# Reading an antibody interface on MalR

Let's begin with a tryptophan. It sits on a helix of our target, the putative bacterial regulatory protein MalR, with a tyrosine next door. The site we are looking at also takes in another helical stretch, rich in glutamates.

Here is the target: MNKNIDCNQKSPNNIYEVQCPTLYALNILGQKWKLPIIWYLAENDITRYNELKRRIKGITTTMLTKSLRELEEYNIIVRTQYNTIPPKVEYSLTERGKALIPVLSGLNAWGEEQIEIDRSK

And here is the starting antibody Fv: VH: QVQLVQSGAEVKKPGASVKVSCKGSGYNFEIFKHHWVRQAPGQRLEWIGEILQVVGRIKYNQKFKGRVTLTVDISASTAYMELSSLRSEDTAVYYCARSSLFGPKFIWGQGTLVTVSS VL: DVVMTQSPLSLPVTPGEPASISCRSSQSLEHEYLGNSLNWYLQKPGQSPQLLIYGADDRGSGVPDRFSGSGSGTDFTLKISRVEAEDVGVYYCMQSFYFPFTFGQGTKVEIK

The predicted pose of the binder on its target:
């Protein structure tokens, strides 16, 4: 059972008992397939399931379906179904999802810098 | 639909400066990297630099040694490249490009011819 | 700067026949997490460059499957399985692993 502790609390006794807004965000994003989905939707707006499956190399149908369900549950994406024959389903970022993109861009830029440092000796 | 439209051709004298604009549409301008690349007649494509406005990061090709300045006006969805102390060898077509969030998958503007002559 | 070397520099082709372009980098472009940071562009006459291949072997959006890329480290290849008349132009490889990004000399593909 995790205790609810703010990241800004001074000197927690056990770091594994720390709960903070950063850990909450990592729980939302902490599966490796969620980032590619979010970034693809940011670049391409509205996308269908089969396009995501095709563009995200190595993702299984099980992992794509699970990842989309979790992102929808956190209100990062919205699933829109149209009453056509056959039914058409589209995915897009919510405003909450769009707000993540600048944050992820910052993390990407930091990652690029670390890779650059590593390869420079 | 993502589109980059650049300012028109320019003729400049040696020692002057030029500022090329690149207006983007169909995407959130602030969060994408914008690149500048040039191609002099009979020469290779040459990368000038990139700007990622959302985090304030700019990288320059050292060959331009402080002669180039990259900026972005978010409210106008426009990137700018200013090249100062122009020389005749700066005559080239200058391209802007937006990269993909997944890496340097460029979408290019139409190019801007800059001619430097006495 | 990383030097990119293409061969051949001129490639006359007959429509319907295969074509192959080599690109060599002076440094390895391979990374455990990034893969191979080697990209291919086509500049058709009078146009700006357009993406063909990224990450050594991934086709860009809307690129026909007759285009394929391969290679790793320092040696890369672009193949066109059956050349069509619309494929004429100058082909460039570009490395995107080291700053500054650098391009090959270009390979002019034209119909015999």
């Amino acid at each position: 059972m995790n205790k609810n502790i703010d990241c800004n609390q001074k000197s927690p006794n056990n770091i594994y008992e720390v709960q903070c807004p950063t850990l909450y965000a990592l729980n939302i994003l902490g599966q490796k397939w969620k980032l590619p989905i979010i970034w693809y939707l940011a670049e391409n707006d509205i996308t269908r399931y089969n396009e995501l499956k095709r563009r995200i190399k190595g993702i299984t149908t099980t992992m794509l379906t699970k990842s989309l369900r979790e992102l929808e549950e956190y209100n990062i994406i919205v699933r829109t179904q149209y009453n056509t024959i056959p039914p058409k389903v589209e995915y897009s970022l919510t405003e909450r999802g769009k707000a993540l993109i600048p944050v992820l861009s910052g993390l990407n830029a930091w990652g690029e810098e670390q890779i650059e440092i590593d390869r420079s000796k | 639909q993502v589109q980059l439209v650049q300012s028109g051709a320019e003729v400049k004298k040696p020692g002057a400066s030029v500022k090329v604009s690149c207006k983007g549409s169909g995407y959130n301008f602030e969060i994408f990297k914008h690149h500048w690349v040039r191609q002099a007649p009979g020469q290779r494509l040459e990368w000038i630099g990139e700007i990622l406005q959302v985090v304030g990061r700019i990288k320059y090709n050292q060959k331009f040694k402080g002669r180039v300045t990259l900026t972005v006006d978010i409210s106008a969805s426009t990137a700018y490249m200013e090249l100062s102390s122009l020389r005749s060898e700066d005559t080239a077509v200058y391209y802007c490009a937006r990269s993909s969030l997944f890496g340097p998958k460029f979408i290019w503007g139409q190019g801007t011819l800059v001619t430097v002559s006495s | 700067d990383v030097v990119m070397t293409q061969s051949p520099l001129s490639l006359p082709v007959t429509p319907g026949e295969p074509a192959s372009i080599s690109c060599r980098s002076s440094q390895s472009l391979e990374h455990e997490y990034l893969g191979n940071s080697l990209n291919w562009y086509l500049q058709k006459p009078g146009q700006s460059p357009q993406l063909l291949i990224y990450g050594a072997d991934d086709r860009g959006s809307g690129v026909p499957d007759r285009f394929s890329g391969s290679g790793s480290g320092t040696d890369f290849t672009l193949k066109i399985s059956r050349v069509e008349a619309e494929d004429v132009g100058v082909y460039y490889c570009m490395q995107s692993f080291y700053f500054p990004f650098t391009f090959g000399q270009g390979t002019k593909v034209e119909i015999k």

I'll mark every antibody residue HC or LC, for heavy or light chain, so unmarked residues belong to MalR. Numbering runs sequentially along each chain rather than following an antibody scheme. All the structures and binding effects I describe are model predictions, and experiments might tell a different story.

In each round, we make one or more replacements in the best design so far and compare the result with that design.

## The glutamate-rich helix

Round 1 pairs HC R98K, in CDR-H3, with LC L34D, in CDR-L1. Predicted binding is weaker. Neither arginine nor lysine at HC 98 holds a steady contact here. LC Leu34, however, rests against Ile115, and the aspartate loses that contact. LC His31 leaves Ile115 too, although LC Phe99 picks up Glu116. A carboxylate is plausibly a poor partner for isoleucine, but with simultaneous replacements we can't assign the blame. We keep the starting design.

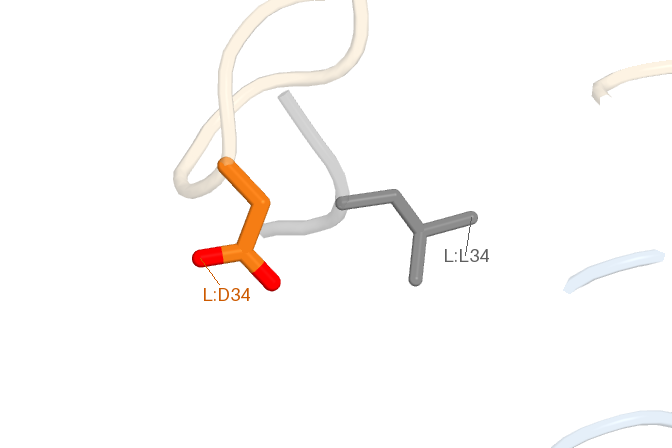
LC L34D, with the old binder laid onto the new pose; close-ups show the old side chain in gray, the new in orange and target residues in blue, though none is near enough here. Only one of the repeated predictions is pictured each time, with dashes for its possible hydrogen bonds; the description keeps to bonds found in a majority of the models.

Round 2 takes us to CDR-H1 with HC K33Y, which is computed to be unfavorable. The lysine forms a salt bridge with Glu112, while tyrosine offers that residue a hydrogen bond. The partner is the same, so the likely cost is the missing positive charge. Lysine stays.

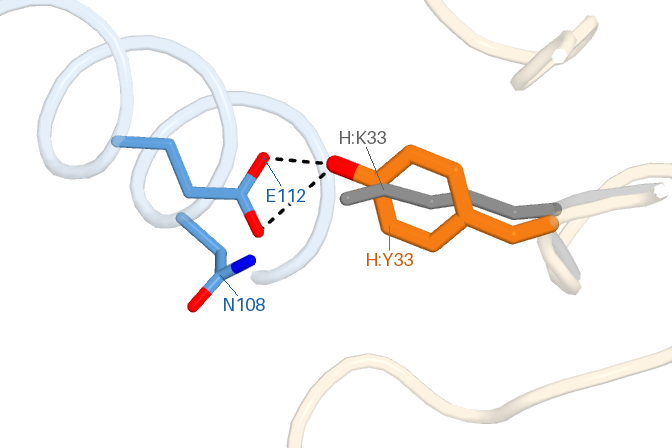
HC K33Y beside the target's Asn108 and Glu112.

In round 3 we try HC R57Y, in CDR-H2, and predicted binding weakens. The arginine lies against Ala109, hydrogen-bonds to its backbone and pairs with Glu112. With tyrosine, the model settles on no reliable pose, so I can't describe new contacts. Giving up the arginine's interactions is a reasonable explanation, and we retain it.

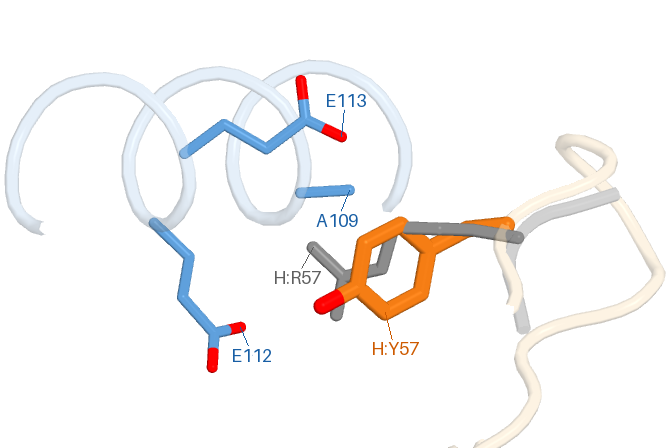
HC R57Y with the target's Ala109, Glu112 and Glu113.

## The aromatic patch at Trp39

Round 4 combines HC F102M, in CDR-H3, with LC R59L, in CDR-L2. Together they are computed to be favorable. HC Phe102 sits against Pro36, Trp39 and Tyr40, and methionine keeps Pro36 and Trp39. LC Arg59 only grazes Arg55, and the leucine has no lasting contact.

Elsewhere, HC Val55 now meets Ser105 and HC Leu101 meets Ala42, while HC Ser100 loses its hydrogen bond to Glu43. Perhaps a flexible methionine lets the loops settle differently, but neither replacement is tested alone. We carry both forward.

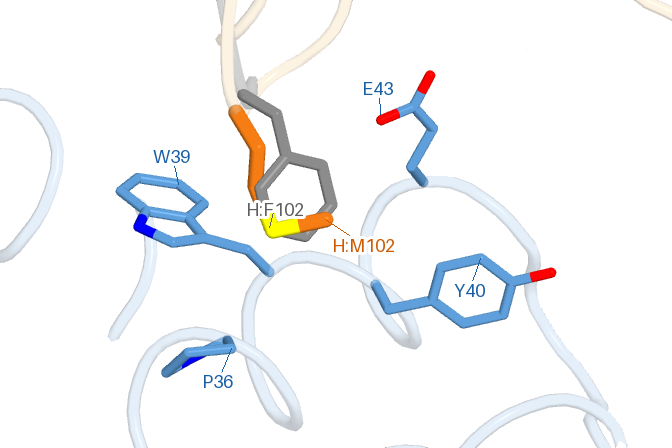
HC F102M among the target's Pro36, Trp39, Tyr40 and Glu43.

## The surface facing CDR-H2

Round 5 adds a single carbon with HC V55I. Predicted binding comes out weaker. Valine touches Ser105, and isoleucine reaches Gly106 as well. But follow what happens in CDR-H3. HC Arg98, which bridges to Glu43 in the best design so far, loses that salt bridge. HC Leu101 loses both its contact with Ala42 and its backbone hydrogen bond to Glu43, although HC Ser100 regains its own bond there. The extra bulk may nudge the antibody out of position, and we stay with valine.

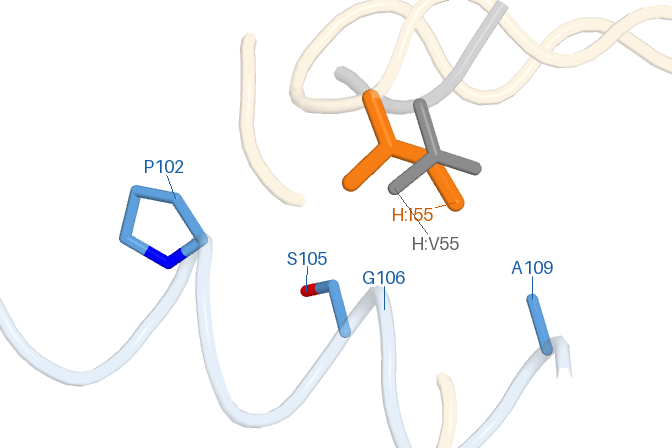
HC V55I near the target's Pro102, Ser105, Gly106 and Ala109.

For round 6, take HC K59R. Predicted binding is essentially unchanged. Lysine forms salt bridges with Glu113 and Glu116, whereas arginine keeps only Glu116. Meanwhile, LC Leu59 gains a backbone hydrogen bond to Arg55, and HC Val55 slips off Ser105. These shifts may offset each other, with either positive side chain suiting this acidic surface. Lysine remains.

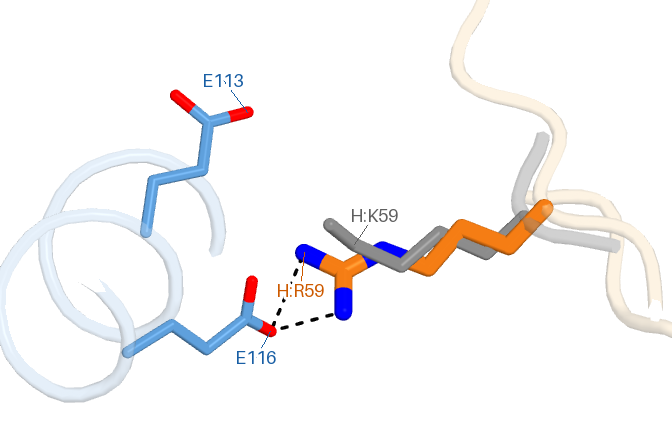
HC K59R with the target's Glu113 and Glu116.

Round 7 tests HC V55M, and the replacement is computed to be unfavorable. Methionine trades Ser105 for Gly106. As with isoleucine, HC Ser100 recovers its bond to Glu43, while HC Arg98 loses Glu43 and HC Leu101 loses Ala42. Both larger side chains disturb the same distant contacts, which suggests that room here is limited. We keep valine.

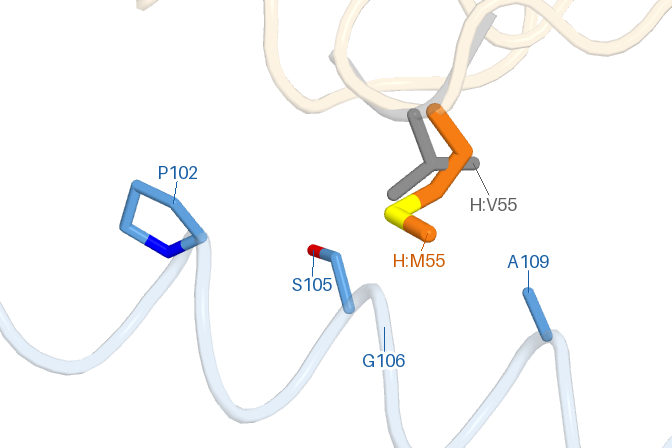
HC V55M near the target's Pro102, Ser105, Gly106 and Ala109.

## Across both helices

Round 8 brings HC I31W, in CDR-H1. Predicted binding is stronger. Isoleucine contacts only Ile101. Tryptophan keeps that partner and extends to Ala42 and Lys98. Its broad ring probably helps by covering nonpolar surface on both helices; remember that even lysine has a hydrocarbon stem to lean on. HC Trp31 joins the best design so far.

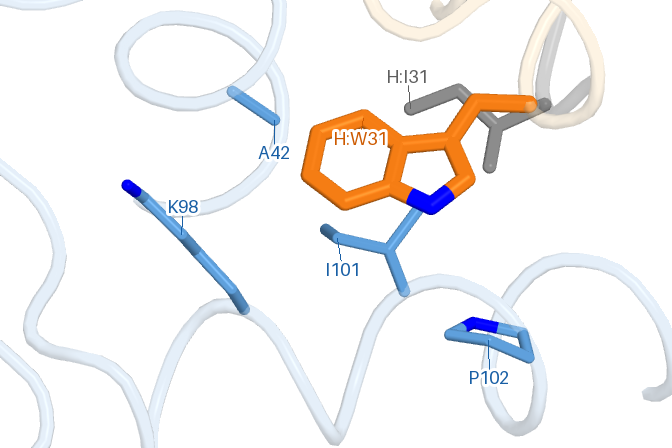
HC I31W with the target's Ala42, Lys98, Ile101 and Pro102.

In round 9, HC R57E reverses a charge and is computed to be unfavorable. In the current design, the arginine holds Ala109 and forms salt bridges with Glu112 and Glu113. Glutamate gives all that up and puts a negative charge beside those same acids. HC Ser100 regains Glu43, apparently without making up the difference. Taken with the tyrosine result, this points to a preference for positive charge, and arginine stays.

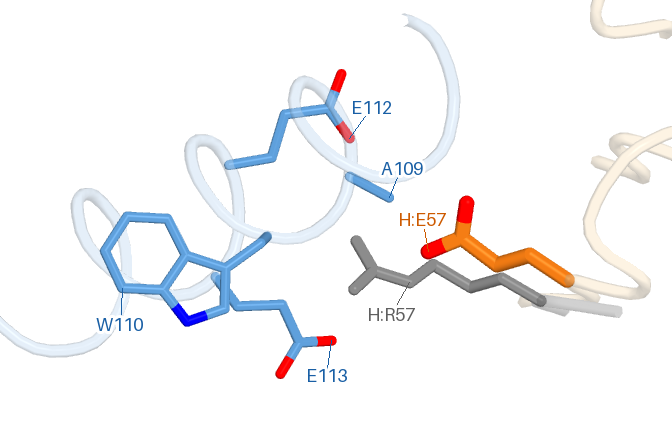
HC R57E beside the target's Ala109, Trp110, Glu112 and Glu113.

## CDR-H3 and the surroundings of Glu43

Round 10 introduces HC S99E, and predicted binding strengthens. Neither serine nor glutamate makes steady contact with MalR, so direct contacts don't explain this. Elsewhere, HC Ser100 recovers its hydrogen bond to Glu43 and HC Glu50 is no longer close to the like-charged Glu112, while LC Asp57 loses its salt bridge to Lys57. An indirect adjustment of the loop or the pose is possible. We carry HC Glu99 forward.

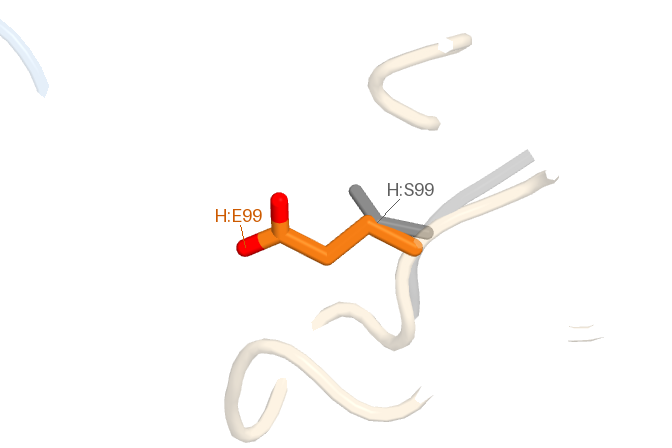
HC S99E, with no target residue near enough to draw.

With HC L101V, in round 11, predicted binding is weaker. Leucine spans Trp39, Ala42 and Glu43. Valine preserves the Trp39 contact and the backbone hydrogen bond to Glu43, but no longer packs against Ala42 or Glu43. It seems too short to fill the space, so leucine remains.

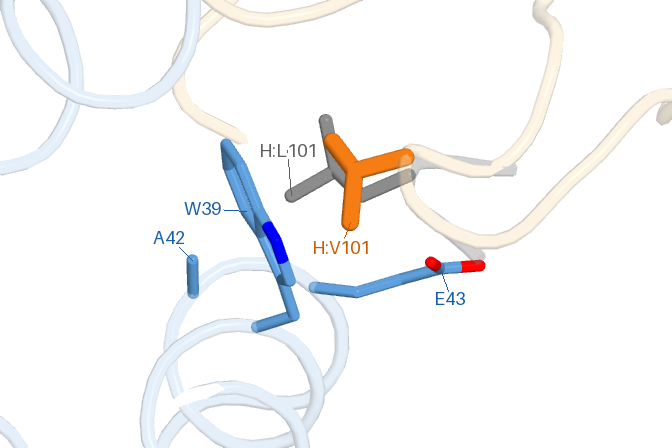
HC L101V against the target's Trp39, Ala42 and Glu43.

Round 12 puts a ring at that position with HC L101H. This is computed to be unfavorable. Histidine keeps and loses the same contacts as valine, and HC Glu50 again approaches Glu112. Length alone, then, is probably not the whole story: a flat, polar ring also appears unable to reproduce leucine's nonpolar fit. We hold on to leucine.

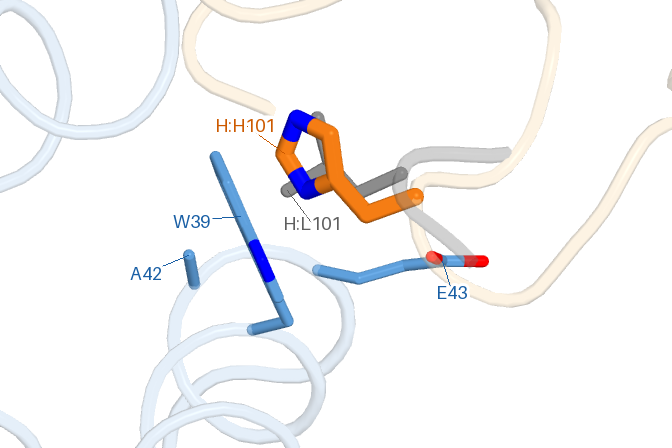
HC L101H against the target's Trp39, Ala42 and Glu43.

## The arginines facing the light chain

Round 13 tries LC S61Q, in CDR-L2, which is computed to be about neutral. Serine just brushes Arg55, while the longer glutamine settles against it. That added contact may be too peripheral to matter, and we don't adopt it.

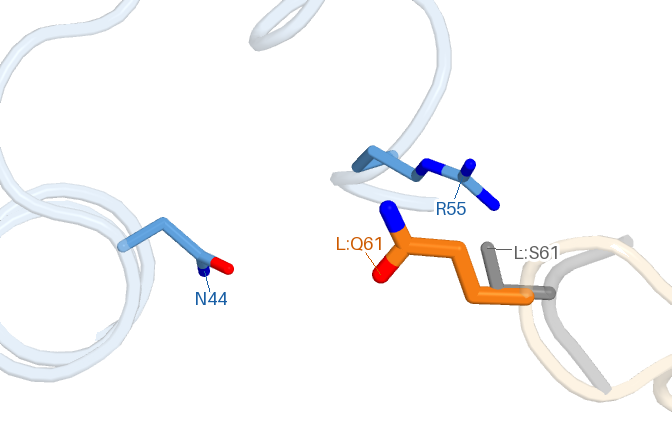
LC S61Q near the target's Asn44 and Arg55.

In round 14, LC Y98H, in CDR-L3, leaves predicted binding about the same. Tyrosine lies against Arg119, whereas histidine hardly reaches it. This side-chain contact may contribute little, perhaps because neighboring LC Phe97 also holds Arg119. Tyrosine stays.

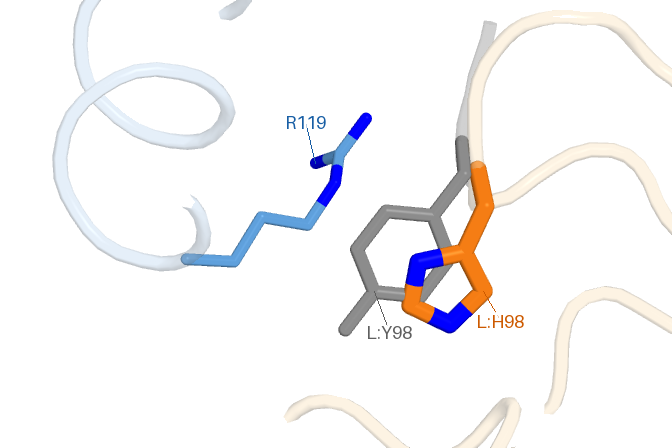
LC Y98H beside the target's Arg119.

## The whole interface

Our best design overall is the one from round 10, carrying HC I31W, HC S99E, HC F102M and LC R59L. Its predicted binding is far stronger than that of the starting design, and its interface is modelled with confidence.

Here is its sequence: VH: QVQLVQSGAEVKKPGASVKVSCKGSGYNFEWFKHHWVRQAPGQRLEWIGEILQVVGRIKYNQKFKGRVTLTVDISASTAYMELSSLRSEDTAVYYCARESLMGPKFIWGQGTLVTVSS VL: DVVMTQSPLSLPVTPGEPASISCRSSQSLEHEYLGNSLNWYLQKPGQSPQLLIYGADDLGSGVPDRFSGSGSGTDFTLKISRVEAEDVGVYYCMQSFYFPFTFGQGTKVEIK

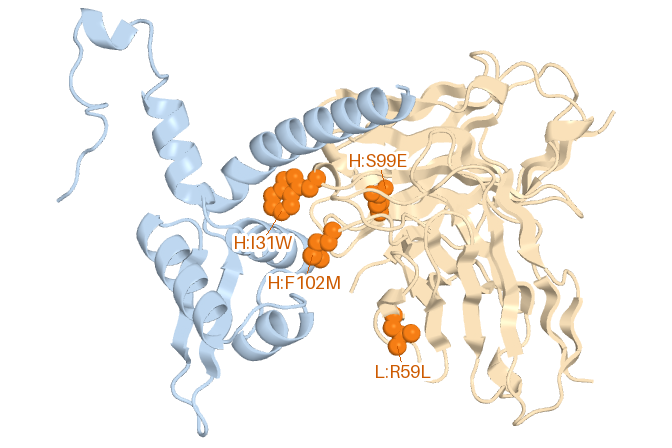
The final complex, with MalR in pale blue, the antibody in pale orange and side chains that differ from the start as orange spheres.

So what does MalR want from a binder? Along the acidic helix, the predictions favor positive charge: HC Lys33 and HC Arg57 facing Glu112, and lysine or arginine at HC 59 facing Glu116.

They also favor nonpolar side chains sized to their sites. That means a broad HC Trp31 across Ala42, Lys98 and Ile101, a compact HC Val55 at Ser105, and HC Leu101 over Trp39, Ala42 and Glu43. HC Arg98 and HC Ser100 supply polar partners for Glu43. HC Met102 lies against Trp39, Tyr40 and Glu43 in the final model, though it is favored only as tested alongside LC Leu59, and HC Glu99 seems to help indirectly.

On the light chain, the favored design keeps LC His31 and LC Leu34 against Ile115, LC Asp58 paired with Lys57, and LC Phe97 on Arg119, with some latitude at LC 61 and LC 98.

Finally, the predictions argue against removing the positive charge at HC 33 or HC 57, enlarging HC 55, or putting a shorter or polar side chain at HC 101. More tentatively, they also argue against an acid at LC 34.